User: The target is an OsmC family peroxiredoxin from Chloroflexota.

Target sequence: MSALDHYLERKSAVLAQRRADFIASPEKATVRIQARSWVAGETGARPVKMGETLFITDSSPALAGHGLGPTAPEMLLGALASCLVHTYLIQAVLLSIPLESVEVEVHGAVPMGGVVGLPYEKPPQIEEIAYTAHVRSSASPEAIARMHQAVEETCPVLNTLRFPTKVVRREA

Starting minibinder: NEKKEKLKALIETLKNIFKFLMDEDDDDDDDEEEFEKIIKSASKSLKGDDFKEVIKDLKKVTGFFPKQKILVSQIYNILENA

Structure prediction before any mutation:
């Protein structure tokens, strides 16, 4: 029995309960999340509060930061990696696929020229985003392939990056 | 000096975060006074390039963020790499 089996058994029961809850009360199937960030005085660091958790983000010295924490692009890649790992755990349960371990690496490239005020032809965005999932499982290759596909279809952070998502500025 | 600039930035950032958390919470004035005393000590030690004393003071500062265990871990990581 793998180290994950106990957790995945518990996750299976919890997900079954959530499915029942959302069927009975569809309005509960949407979870609202929020974050807040500000400038830490004269340092330029940007503390970030997400729910009850607070940590420091910062820039490198190349952008007048002090490396006190990850950059915002790094946080975006980190959020993608974390959500992918979690979606593998979810899909292993939903598809009844034994999962011994999962790790996700994410890479990307930030075009900095337009960020620092040089001319650009298209708005700066993180490019060449790619992930590698390191899955260890006793399941057949076909079952593992179905899990990869289900993860790609259902990972909320991945889909937010892959498909156009409307972002609006609201008046303060 | 990179180490000095990083520690200075950490001091100022923690002051800012502490103020933010105090404004959210109608918290104890005694905590604010003790926090400011330690921060003043760290700033003075930094001006004198006493980095070991700065690190010692900033570890004490973590006690003022009891609900922010991630932040505390981050502070320790910054100080260990200083």
């Amino acid at each position: 029995m793998s180290a994950l089996d106990h957790y995945l058994e518990r996750k299976s029961a919890v997900l079954a309960q959530r499915r029942a809850d959302f069927i009975a009360s569809p309005e509960k199937a949407t979870v609202r999340i929020q974050a807040r960030s500000w400038v830490a005085g004269e340092t330029g660091a940007r503390p970030v509060k997400m729910g009850e958790t607070l940590f420091i983000t910062d820039s490198s010295p190349a952008l007048a930061g002090h490396g006190l924490g990850p950059t915002a692009p790094e946080m975006l890649l980190g959020a993608l990696a974390s959500c992918l790992v979690h979606t593998y755990l979810i899909q292993a349960v939903l598809l009844s696929i034994p999962l011994e371990s999962v790790e996700v690496e994410v890479h990307g490239a930030v075009p900095m020229g337009g960020v620092v005020g040089l001319p650009y032809e298209k708005p700066p965005q993180i490019e060449e985003i790619a992930y590698t999932a390191h899955v260890r499982s006793s399941a057949s290759p076909e079952a593992i392939a179905r899990m990869h596909q289900a993860v790609e279809e259902t990972c909320p952070v991945l889909n937010t990056l892959r498909f156009p998502t409307k972002v609006v500025r609201r008046e303060a | 000096n990179e180490k000095k600039e990083k520690l200075k930035a950490l001091i100022e950032t923690l002051k800012n975060i502490f103020k933010f958390l105090m404004d959210e919470d109608d918290d104890d004035d005694d905590d604010e006074e003790e926090f400011e005393k330690i921060i003043k000590s760290a700033s003075k030690s930094l001006k004198g390039d006493d980095f070991k004393e700065v690190i010692k003071d900033l570890k004490k500062v973590t006690g003022f963020f009891p609900k922010q265990k991630i932040l505390v871990s981050q502070i320790y990581n910054i100080l260990e790499n200083a």

All structures and binding effects here are computed predictions, not measurements.

Does the A9W+K67R+I70L mutant improve binding?

Expert: No, a large regression is predicted. In the binder's first helix, W9 keeps alanine's contacts with target T43 and H66, reaches E42 and hydrogen bonds to H66, but binder E12 loses T43. L70, in the fourth helix, extends from target T53 to F55, while loop residue R67 finds no lasting partner. The added bulk may disturb the fit.

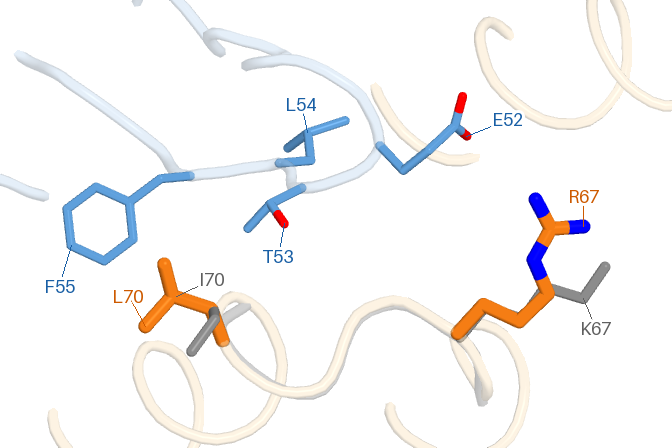
I70L and K67R near target E52, T53 and F55, with old side chains gray, new ones orange and target residues blue. Dashes in these pictures mark polar contacts in a single prediction; the text counts only contacts that most of the models share.

User: Does binding get better or worse with F20Y+E24D?

Expert: Most likely neither, by prediction. In the first helix, Y20 still rests against target W38, and it hydrogen bonds to R36. The shorter D24 loses the salt bridge to target K49. These effects may cancel, or both may be minor.

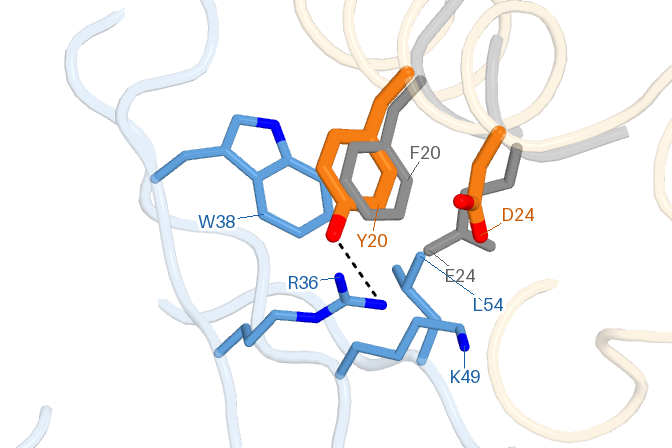
F20Y and E24D near target R36, W38 and K49.

User: Would K8R+I70V mature affinity?

Expert: Yes, predicted affinity rises, making this the best design so far. In the first helix, K8 has no stable partner, whereas arginine forms a salt bridge with target E42. The smaller V70 retains the contact with target T53. The new charge pair is a plausible cause, though the replacements are not separated.

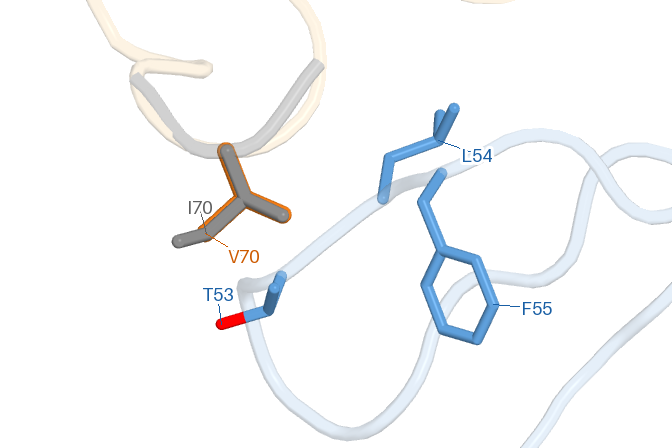
I70V near target T53, L54 and F55.

User: Is K6T+Q74K worth pursuing?

Expert: No, it is predicted to bind far worse. Q74, in the fourth helix, lies against target I56 and hydrogen bonds to the backbone of target I56 and L68. Lysine loses these interactions, probably because it cannot mimic an amide that both donates and accepts hydrogen bonds. Position 6, in the first helix, only grazes the target either way.

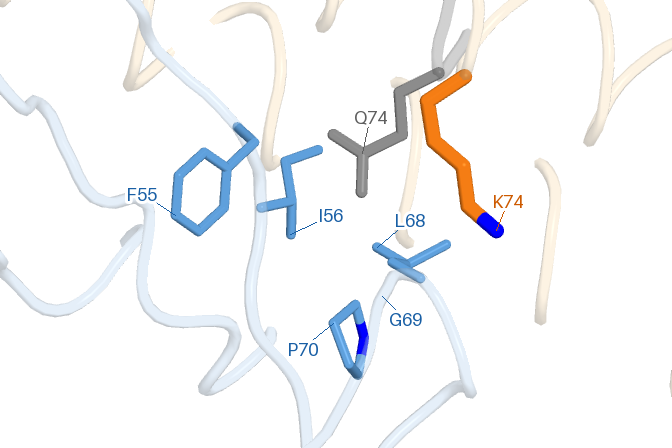
Q74K near target I56, L68 and G69.

User: Imagine the best design so far with only F64V+Q68Y added. How would affinity compare?

Expert: Predicted affinity is comparable, so neither replacement is kept. In the binder's loop, Q68 hydrogen bonds to the backbone of target E52 and L54. Tyrosine exchanges that for side-chain packing against L54, perhaps an even trade. Position 64, in the third helix, has no lasting target contact before or after.

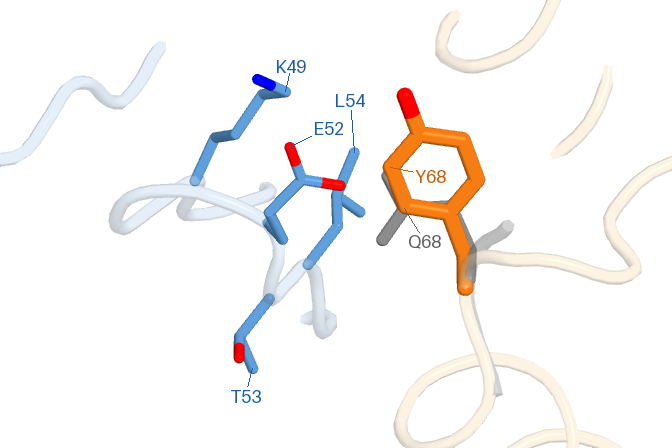
Q68Y near target E52 and L54.

User: Good or bad for binding: D50K+Q68Y?

Expert: Good, in the prediction, and it becomes the best design so far. Y68 again gives up the backbone hydrogen bonds, but now its ring lies against target K49 and E52 as well as L54. Loop position 50 stays out of steady contact, so the contacts leave its role unexplained. Since the previous mutant also has Y68, tyrosine alone cannot take the credit.

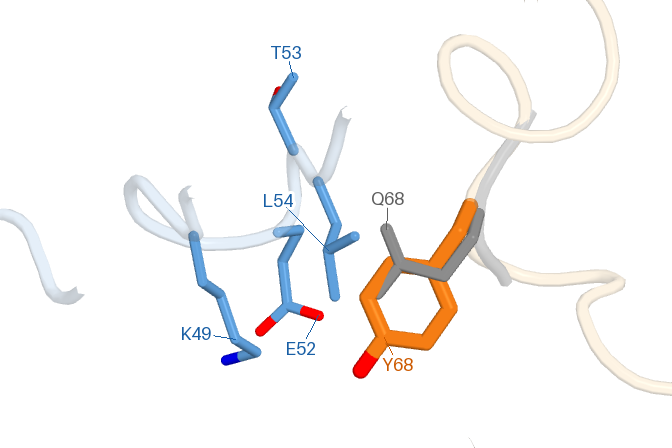
Q68Y near target K49, E52 and L54.

User: Is E24D+V70L an improvement?

Expert: No, a regression is predicted. Binder E24 now pairs with target R36, and aspartate preserves that salt bridge. L70 again reaches beyond target T53 to F55. Both mutants with this leucine fare worse, suggesting that a compact, beta-branched side chain suits the target strand better.

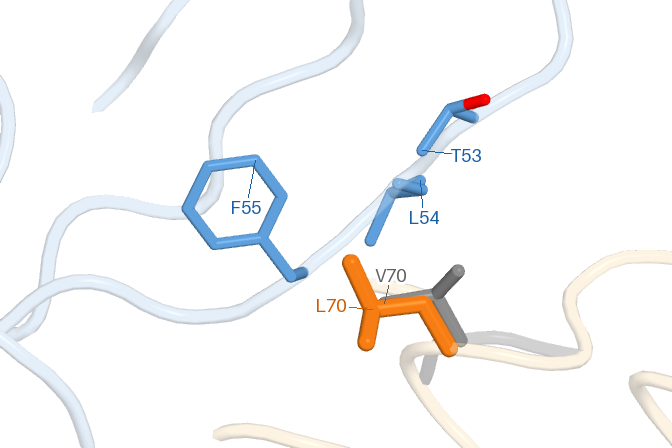
V70L near target T53 and F55.

User: Which way does binding go with L10M+E12Y+N16F?

Expert: Most likely much worse, as modelled. All three sit in the first helix. F16 touches target A40 and G41 but cannot make asparagine's hydrogen bond to W38. Y12 removes a negative charge near target E42 but loses T43, and position 10 stays marginal. Binder E5 also loses target H66. Large rings may fit poorly against this target loop.

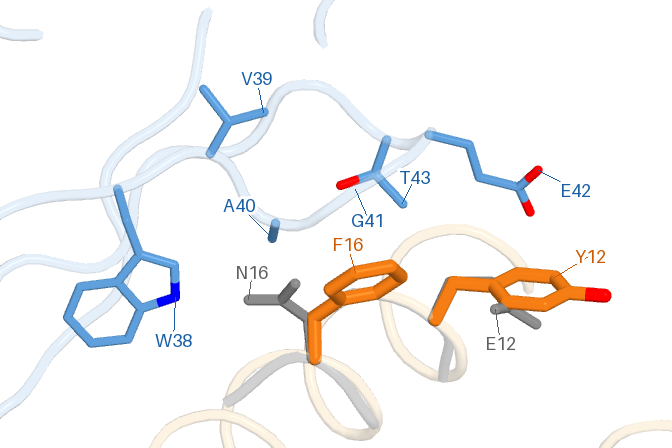
N16F and E12Y near target W38, A40, G41, E42 and T43.

User: Would F20H+E24M+K69P count as affinity maturation?

Expert: Yes, computed affinity improves, and this is now the best design so far. H20 keeps target W38 but loses R36, M24 gives up the R36 salt bridge, and binder I17 loses target L54. The contacts do not explain the gain. P69 has no steady target contact; proline might stabilize the start of the fourth helix, but that is conjecture.

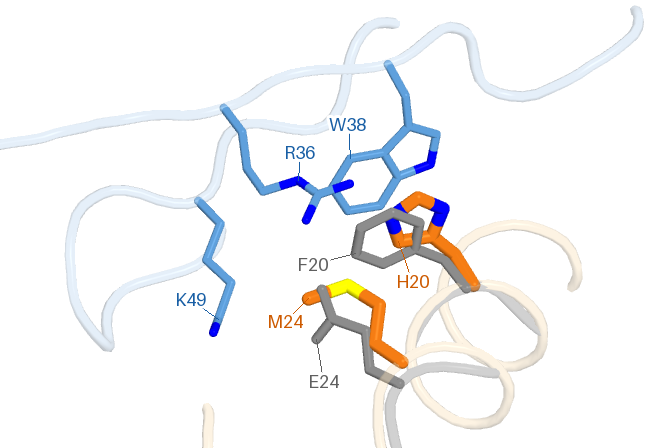
F20H and E24M near target R36 and W38.

User: Is A9G+Y68E worth taking further?

Expert: No, predicted binding is far weaker. Without alanine's methyl group, G9 only brushes target T43 and H66, and glycine may loosen the helix. Binder E5 and K6 also lose their contacts with target H66 and L68, respectively. E68 forms a salt bridge with target K49 and still touches L54, but that does not rescue the mutant.

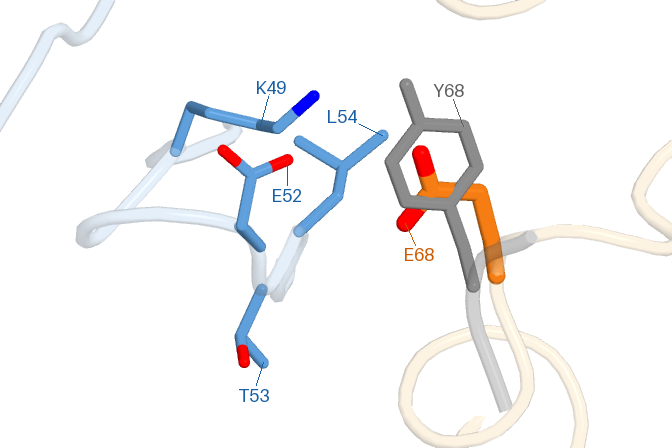
Y68E near target K49 and L54.

User: Suppose the only differences are E5A+L10R+H20L. How does affinity compare?

Expert: It is predicted to be far lower. The mutant has no reliable modelled pose, so its contacts are unknown. Alanine cannot make E5's hydrogen bond to target H66, leucine replaces the ring beside target W38, and arginine puts a charge at a position near the hydrophobic target I56 and L68. Any of these could contribute.

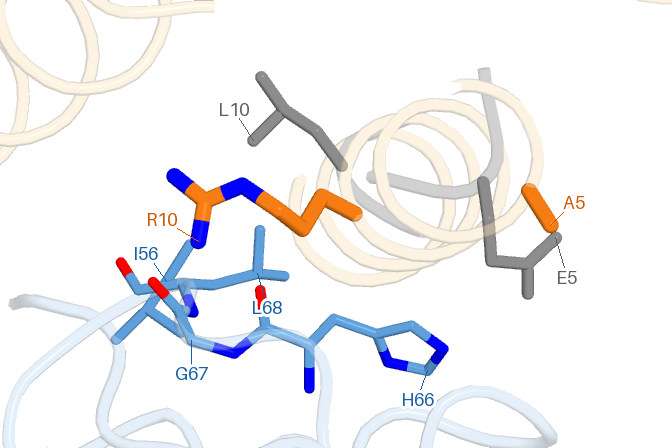
L10R and E5A near target I56, H66 and L68, with the mutant laid onto the earlier design's pose.

User: Good or bad: E5Y+E12D+Y68W?

Expert: Bad, according to the prediction. Y5 loses the hydrogen bond to target H66 and hardly reaches it, while the shorter D12 only skims target T43. W68 spreads across target K49, E52, T53 and L54, yet the losses along the first helix may outweigh that broader contact.

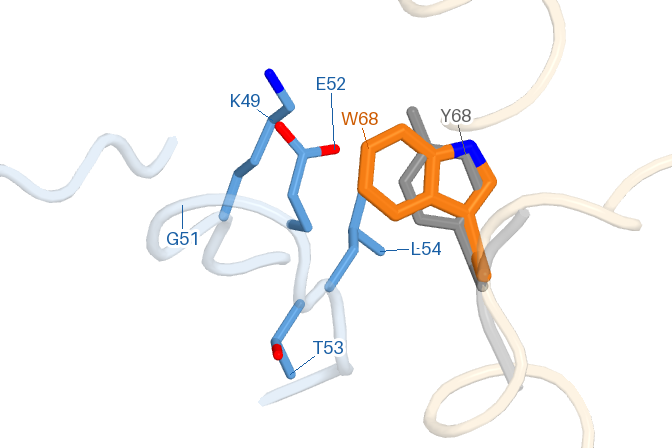
Y68W near target K49, E52, T53 and L54.

User: Does K6Q+A9S+Y68D improve binding?

Expert: No, the prediction is a regression. Q6 trades contact with target L68 for a hydrogen bond to the H66 backbone. S9 also hydrogen bonds to H66 but loses T43, and binder E5 loses H66. D68 keeps target L54 but not K49. The new polar contacts apparently fail to make up for the lost packing.

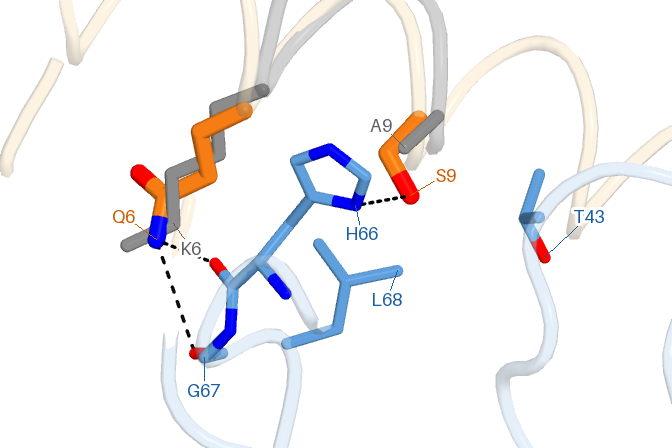
A9S and K6Q near target T43, H66 and L68.

User: Better or worse with K67L+Q74E?

Expert: Much worse is the expectation. Glutamate has glutamine's shape but lacks its hydrogen bond donor, and E74 loses the bonds to the backbone of target I56 and L68. Binder L21 also loses target L54, while position 67 still only grazes target E52. Together with Q74K, this suggests that the neutral amide matters, although neither replacement appears alone.

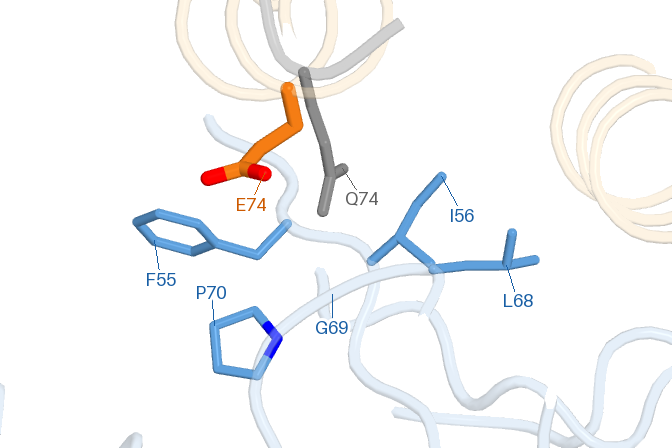
Q74E near target F55, I56 and L68.

User: Would E12L+Y68F mature affinity?

Expert: No, predicted affinity stays flat, and the mutant is not kept. F68 retains target K49 and L54, so tyrosine's hydroxyl seems dispensable. L12 touches target E42 and T43 without glutamate's charge repulsion. Binder E5 loses target H66, which may offset that relief or simply matter little.

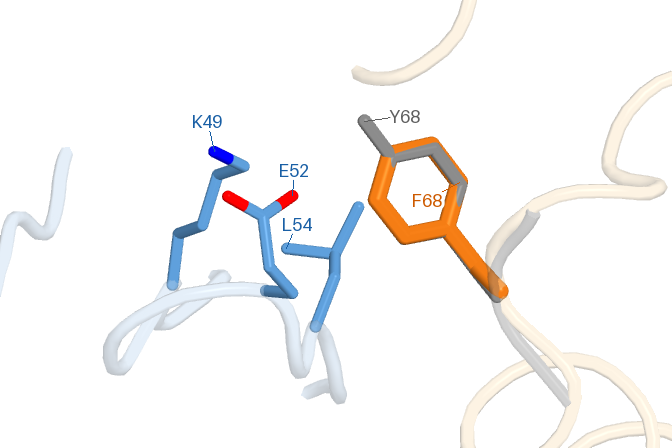
Y68F near target K49 and L54.

User: Which design is best overall, and what does this target want?

Expert: The best carries K8R+F20H+E24M+D50K+Q68Y+K69P+I70V. It has a confidently modelled interface and is predicted to bind far better than the start.

Final sequence: NEKKEKLRALIETLKNIFKHLMDMDDDDDDDEEEFEKIIKSASKSLKGDKFKEVIKDLKKVTGFFPKYPVLVSQIYNILENA

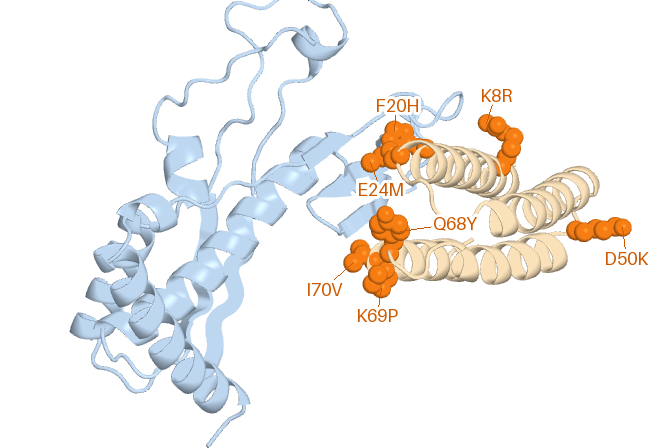
The final complex, with the target pale blue, the binder pale orange and side chains that differ from the start as orange spheres.

Most replacements come in groups, so individual preferences are inferences. Along the binder's first helix, the predictions favor arginine at 8 beside target E42, a small alanine at 9 against target T43 and H66, asparagine at 16 bonding to target W38, and a ring at 20 against the same tryptophan. A salt bridge from 24 appears unnecessary. Binder T13, I17, L21, L71 and I78, never varied, cover a largely hydrophobic surface that includes target A40, P47, L54, I56 and L68.

In the binder's loop and fourth helix, the predictions favor tyrosine or phenylalanine at 68 over target K49 and L54, a compact valine at 70 against target T53, and glutamine at 74 bonding to the target backbone. They argue against a charge at 74, acids at 68, leucine at 70, a bulky ring at 16, and glycine, serine or tryptophan at 9.